# A nanobody against the aromatic face of an archaeal DUF192 protein

The surface that the nanobody covers on this archaeal DUF192 domain-containing protein is largely hydrophobic, formed by phenylalanines from a helix and neighbouring loops, together with a tryptophan and an isoleucine.

Target sequence: MLVRKGARVVCNARLCDGFFSKFRGLMFRREAVPLLFVFDSEARERNAIHSFFCPRFDAVFMDRRKRIVGVEKNIAPWKIAVFPRKAFGYLLELPVGGAKGLREGDALKWTG

Starting nanobody: EVQLVESGGGLVQAGGSLRLSCVASGITLSGRLLAWYRQPPGNERDWVATIYGGHTGSADSVKGRFTVSRDNAKNTLYLQMNSLEPEDTATYYCWDAYEKIWGQGTLVTVSS

Predicted structure:
Amino acid sequence: MLVRKGARVVCNARLCDGFFSKFRGLMFRREAVPLLFVFDSEARERNAIHSFFCPRFDAVFMDRRKRIVGVEKNIAPWKIAVFPRKAFGYLLELPVGGAKGLREGDALKWTG
Amino acid sequence: EVQLVESGGGLVQAGGSLRLSCVASGITLSGRLLAWYRQPPGNERDWVATIYGGHTGSADSVKGRFTVSRDNAKNTLYLQMNSLEPEDTATYYCWDAYEKIWGQGTLVTVSS
């Protein structure tokens, strides 16, 4: 999936829309790769991800209208739950540095 | 019904050892992501160690002293704690990532 902010290509992400693909995520990778997580509904804690056995990564949390509601950079491994202050329905995981220039309120788009 | 029950806690002198057990019922522990956490008096729960398949990870503060393991035949998660320090005093909990459940905890007190 090619993810854009306006004309800017942010990344080419692999889709994670099932329980096991989201649970696996970046586990056992040496470096983060772009992943786009799709949740059934907007939530905070219920949609939290873990970082066990993951490399460090950036996370871009978006609502169901694809607007950024939180950005967490350089997330450490071994966290039981990572989630932003606001409810989200999409999550973009990126290599560290990949979220540079992305802010709350920005709109992203992708086609599949 | 799914339950996790910790045991093996107690009072031990600094430098001593304890082995904690977490017995599961209602689920099979094999292949699951399982973790030990601890809650020092008056503090939040801190990550201690995690096991998933044949992979393990542990917090820097316990690295080299604590070892997480699993006995699939006994459906039991273990935490071997060596070279105990007063700072290790806490209630220890096991946690299952799939059911997102905690045990009731077992108290470890390390005296100087």
């Amino acid at each position: 999936m090619l993810v854009r902010k306006g004309a800017r290509v942010v990344c080419n992400a692999r889709l994670c829309d099932g329980f096991f693909s989201k649970f696996r995520g970046l586990m056992f990778r040496r470096e983060a790769v772009p992943l786009l997580f799709v949740f059934d509904s907007e939530a905070r804690e219920r949609n939290a991800i873990h970082s066990f056995f993951c490399p460090r990564f950036d996370a871009v949390f978006m609502d169901r209208r694809k607007r950024i509601v939180g950005v967490e950079k350089n997330i450490a491994p071994w966290k039981i739950a990572v989630f932003p202050r606001k409810a989200f329905g999409y999550l973009l995981e990126l290599p560290v540095g990949g979220a540079k220039g992305l802010r709350e309120g920005d709109a992203l788009k992708w086609t599949g | 019904e799914v339950q996790l029950v910790e045991s093996g806690g107690g009072l031990v002198q600094a430098g001593g050892s304890l082995r904690l057990s977490c017995v599961a019922s209602g689920i099979t522990l094999s292949g699951r992501l399982l973790a030990w956490y601890r809650q020092p008096p008056g503090n939040e729960r801190d990550w201690v160690a995690t096991i998933y398949g044949g992979h393990t990870g542990s917090a820097d503060s316990v690295k080299g002293r604590f070892t997480v393991s699993r006995d699939n035949a006994k459906n039991t998660l273990y935490l071997q704690m060596n070279s105990l320090e007063p700072e290790d005093t806490a209630t220890y909990y096991c946690w299952d990532a799939y059911e997102k459940i905690w045990g009731q905890g077992t108290l470890v007190t390390v005296s100087s």

Residues are numbered sequentially along each chain, without an antibody numbering scheme. All structures are computed, and every effect on binding is a judgement from the modelled interface rather than a measurement.

At the outset, the binder's CDR1 residue L33 and CDR2 residues T50, Y52 and H55 share a target patch made of F23, M27, F28, F52 and F53. In CDR3, A97 and Y98 meet target F23, and Y98 also reaches F19. Binder Y37, W95 and W102 surround target I80, while framework W47 lies against target F52 and W78. Each mutant is built on, and compared with, the best design so far, called the working design. Swaps always refer to the binder.

## 1. A97G

A97G is predicted to be beneficial and enters the working design. The CDR3 alanine rests against target F23, whereas glycine only grazes it, and binder L33 gains contact with target H50. Removing the methyl group may let the surfaces settle together more comfortably.

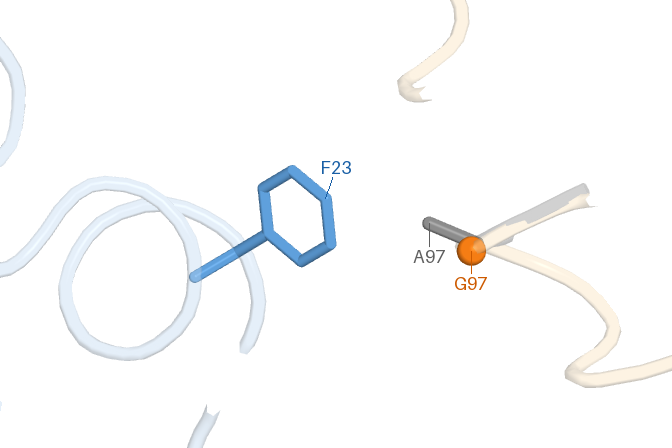
A97G beside target F23, with the old side chain in gray, the new one in orange and target residues in blue. These views use one predicted model apiece and draw its polar contacts as dashes; the text goes by what most predictions agree on, which may be fewer bonds.

## 2. L33I

L33I scores far below the working design. The CDR1 leucine sits among target F23, H50, F52 and F53, but with isoleucine the complex cannot be modelled reliably. Since the two are isomers, shape is the likely issue: branching next to the backbone may fit this cluster poorly.

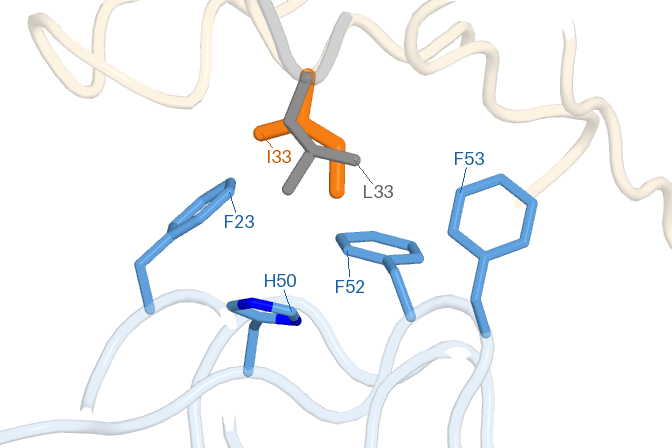
L33I among target F23, H50, F52 and F53.

## 3. H55P + G57R

H55P + G57R is predicted to be strongly deleterious. In CDR2, H55 lies against target F28 and F53, and G57 skims F53 and W78; the mutant has no dependable placement. Proline constrains the backbone and arginine brings bulk and charge to an aromatic surface, so either could be responsible.

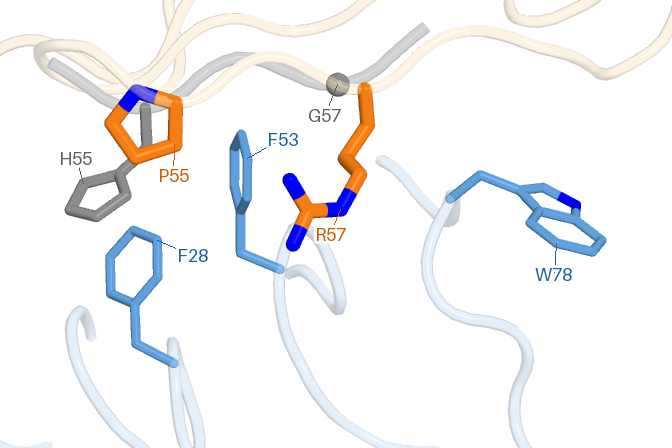
H55P + G57R near target F28, F53 and W78.

## 4. G97I

G97I underperforms in silico. Isoleucine engages target F23 more fully than glycine and reaches H50, but binder L33 loses its own contact with H50. This reverses the gain seen with A97G and suggests that a side chain here interferes with the surrounding fit.

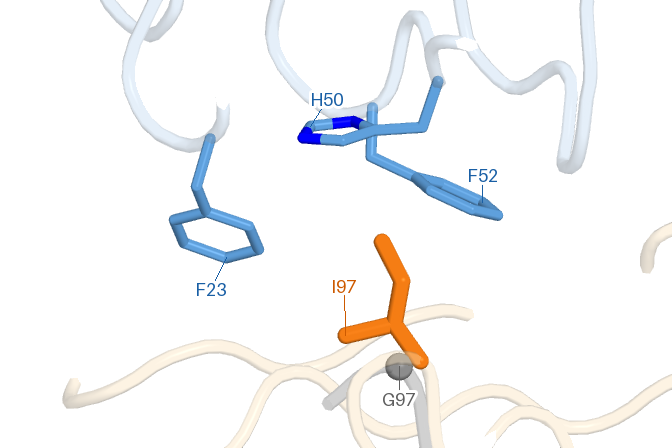
G97I with target F23, H50 and F52.

## 5. R32N + K100R

R32N + K100R scores above the working design, and both swaps are kept. CDR1 position 32 has no persistent target contact with either residue. In CDR3, K100 only brushes target R46 and A48, whereas arginine hydrogen-bonds to the backbone of both. Its guanidinium group suits backbone carbonyls and offers a plausible explanation, although the two swaps are not tested separately.

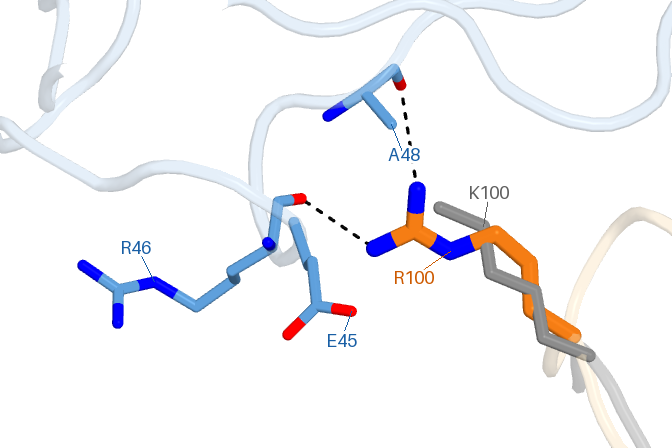
K100R beside target E45, R46 and A48.

## 6. Y98M

Y98M is predicted to be deleterious. Methionine keeps the contacts that the CDR3 tyrosine makes with target F19 and F23, so these do not explain the decline. A rigid aromatic ring may complement the helical phenylalanines better than a flexible chain.

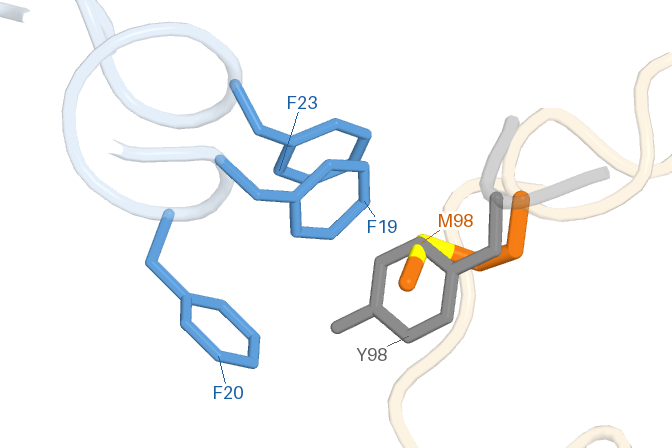
Y98M against target F19, F20 and F23.

## 7. L33Y + T56I

L33Y + T56I underperforms by a wide margin in silico. L33 occupies the cluster of target F23, H50, F52 and F53, while T56 in CDR2 only skirts F53, and the mutant yields no trustworthy complex. Tyrosine may be too large for the leucine's place, though T56I could also contribute.

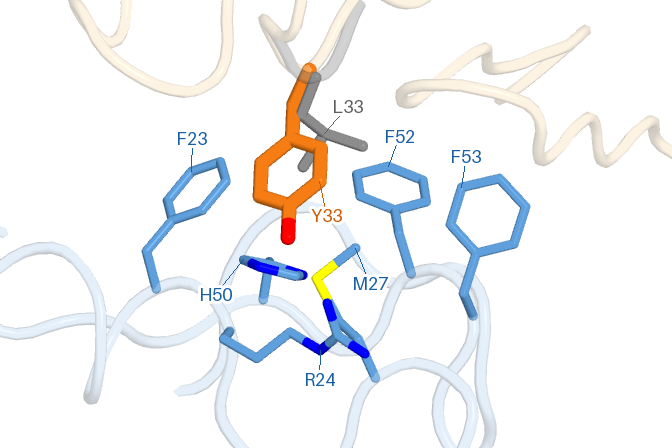
L33Y, laid onto the earlier design's pose, with target F23, R24, M27, H50, F52 and F53.

## 8. T56Y + G57L

T56Y + G57L scores far below the working design. Position 56 remains marginal to target F53, while leucine at 57 trades glycine's slight contact with F53 and W78 for a firmer one with F53. The contacts offer no clear cause; CDR2 may need the backbone freedom of glycine, or may accommodate the tyrosine poorly.

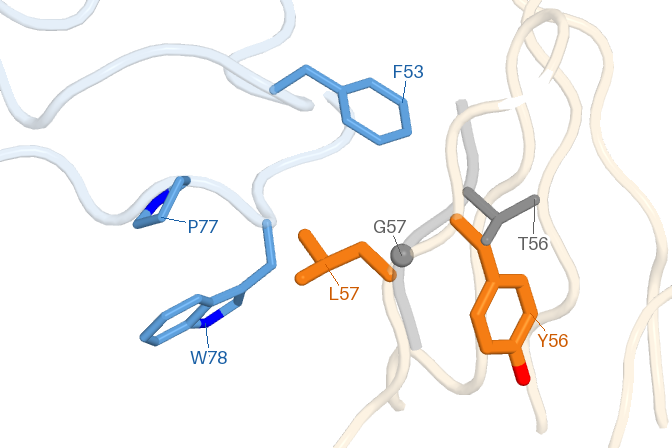
T56Y + G57L near target F53, P77 and W78.

## 9. T50V

T50V underperforms in silico. Valine preserves this CDR2 position's contacts with target F52 and F53 and adds W78. The swap replaces a hydroxyl with a methyl at nearly constant size, so the hydroxyl may have a role that the target contacts do not reveal.

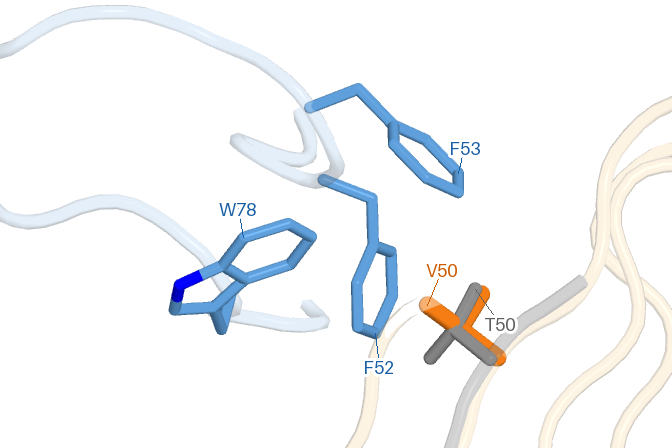
T50V facing target F52, F53 and W78.

## 10. A35L + Y52F

For A35L + Y52F, the predicted effect is strongly deleterious. At the end of CDR1, A35 hardly reaches target F52, whereas leucine presses against F52 and I80. Binder position 52 retains target F23, M27, F28 and F53 without its hydroxyl. Elsewhere, binder Y98 gains target F20 and binder W95 loses target F52. Leucine may crowd the tryptophan, but the missing hydroxyl cannot be excluded as a cause.

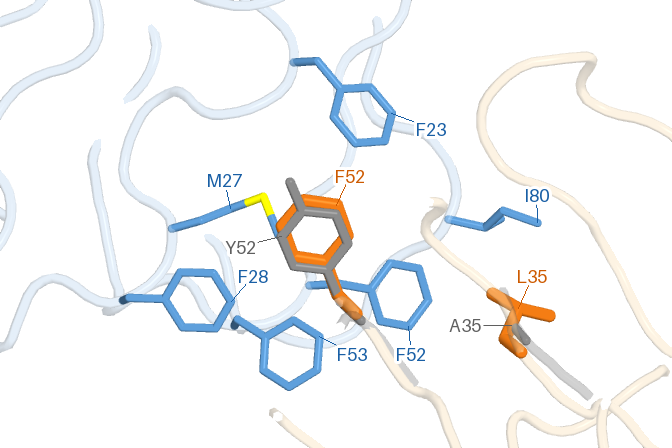
A35L + Y52F with target F23, M27, F28, F52, F53 and I80.

## 11. R100Y

R100Y scores far below the working design. The hydrogen bonds to the backbone of target R46 and A48 disappear, and tyrosine finds no lasting contact in their place. This single swap supports the inference that the loop favors a long, positively charged hydrogen-bond donor.

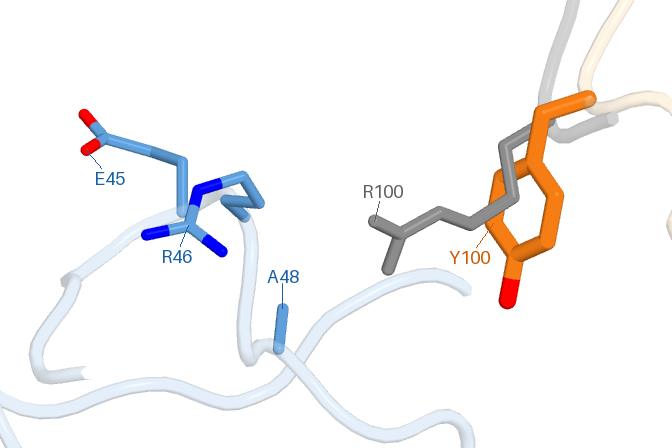
R100Y beside target E45, R46 and A48.

## 12. W95I

W95I outperforms the working design in silico and is carried forward. The CDR3 tryptophan contacts target F52 and I80, while isoleucine keeps only I80. Binder R100 now lies against I80 too, and its backbone hydrogen bonding shifts from target R46 to E45. Binder L33 loses target H50 and F53, so its H50 contact appears dispensable. The smaller aliphatic side chain may leave room for a better arrangement around I80.

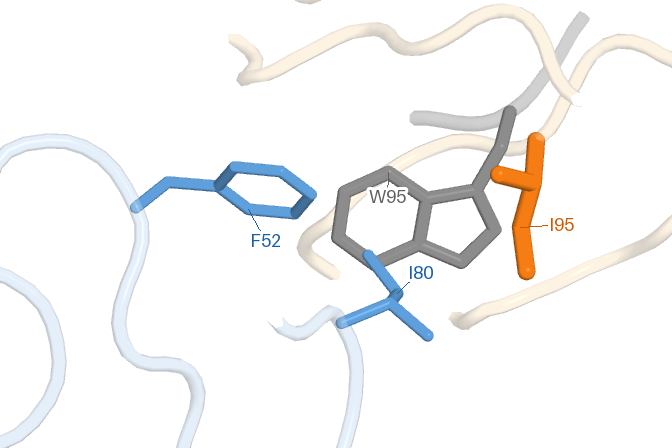
W95I with target F52 and I80.

## 13. Y98L

Y98L is predicted to be strongly deleterious. Like methionine, leucine still meets target F19 and F23, leaving the loss unexplained by the contacts. The two results together suggest that hydrophobicity is insufficient here, and that tyrosine's ring or hydroxyl matters.

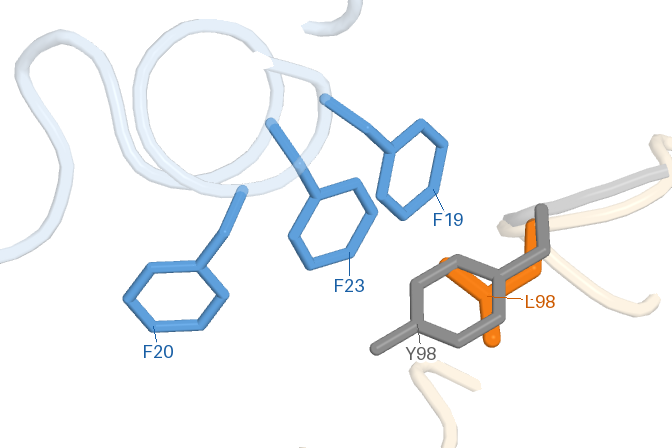
Y98L against target F19, F20 and F23.

## 14. G97R + R100T

G97R + R100T underperforms severely in silico. Where glycine only grazes target F23 and I80, arginine contacts I80 and hydrogen-bonds to the backbone of A48 and I80. Threonine at 100, however, loses both the E45 backbone bond and the I80 contact. An arginine at 97 does not appear to replace the one at 100, though either swap could carry the penalty.

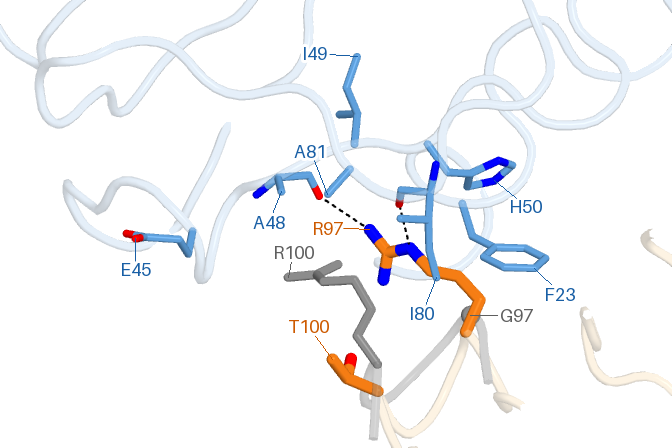
G97R + R100T with target F23, E45, A48, I49, H50, I80 and A81.

## 15. G57L + G97F

G57L + G97F scores far below the working design. Leucine again meets target F53, and phenylalanine expands glycine's slight contacts to cover target F23, I49, H50 and I80. Binder L33 regains H50, but R100 loses I80. The added bulk may disturb the fit at either glycine site, and the effects cannot be separated.

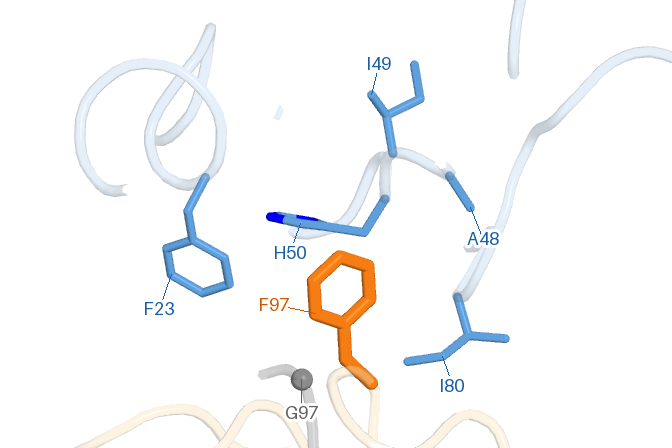
G97F among target F23, A48, I49, H50 and I80.

## 16. R100I

R100I is predicted to be strongly deleterious. Arginine bonds to the backbone of target E45 and leans on I80; with isoleucine, the binder's placement becomes uncertain. Isoleucine is hydrophobic but has no side-chain donor, which again points to arginine's reach and polar tip as important.

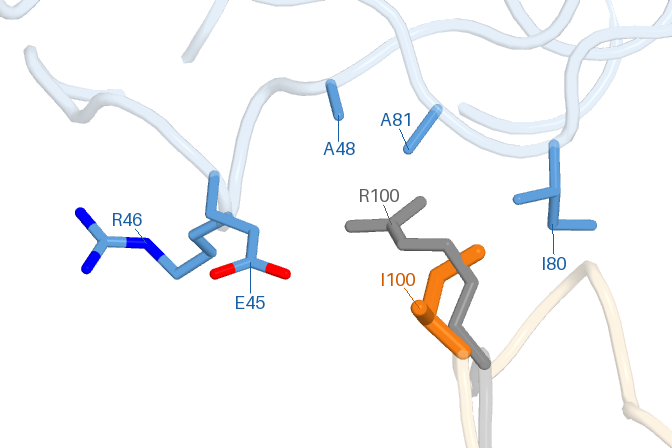
R100I, laid onto the earlier design's pose, with target E45, R46, A48, I80 and A81.

## 17. D96S

D96S is predicted to be neutral and is not adopted. The CDR3 aspartate only brushes target I80, and serine has no stable target contact. Binder R100 also loses I80, suggesting that this contact is not essential to its role.

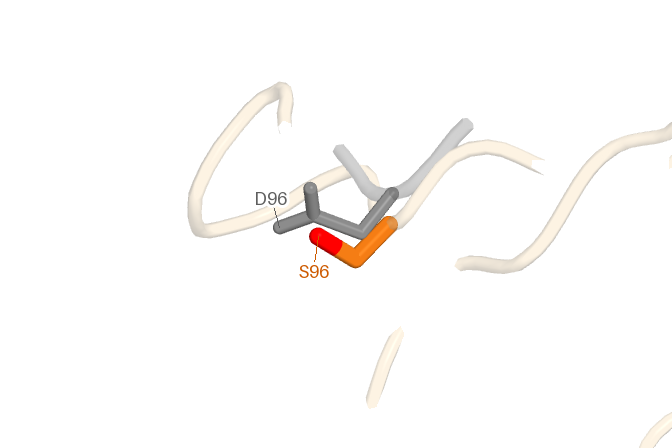
D96S, with no target residue close enough to be drawn.

## What the target favors

The best design combines R32N + W95I + A97G + K100R. It scores far above the starting nanobody, and its interface is modelled with confidence.

Final nanobody: EVQLVESGGGLVQAGGSLRLSCVASGITLSGNLLAWYRQPPGNERDWVATIYGGHTGSADSVKGRFTVSRDNAKNTLYLQMNSLEPEDTATYYCIDGYERIWGQGTLVTVSS

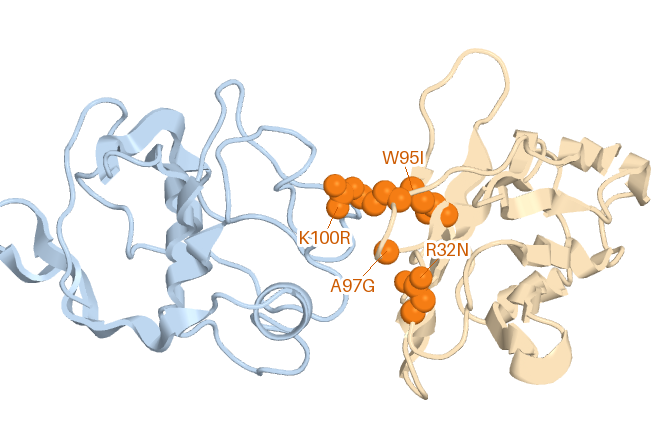
The whole final complex, with the target in pale blue, the binder in pale orange and side chains that differ from the start as orange spheres.

The predictions favor close shape matching on the aromatic face: binder L33 against target F23 and F52, T50 against F52 and F53, and Y98 against F19 and F23. Binder Y52 and H55 cover the region around target F28 and F53, although neither is varied alone. Framework Y37 and W47, never varied, contact target I80 and the F52 and W78 pair, respectively.

In CDR3, the predictions favor isoleucine over tryptophan at 95 beside target I80, glycine at 97, and arginine at 100 to hydrogen-bond with the backbone of the target loop around E45. They disfavor isoleucine at 33, valine at 50, aliphatic replacements at 98, bulk at 97 and loss of R100. Larger residues at 35, 56 and 57 are also suspect, though tested only in pairs. On this surface, added hydrophobic contact alone is no guide to better predicted binding.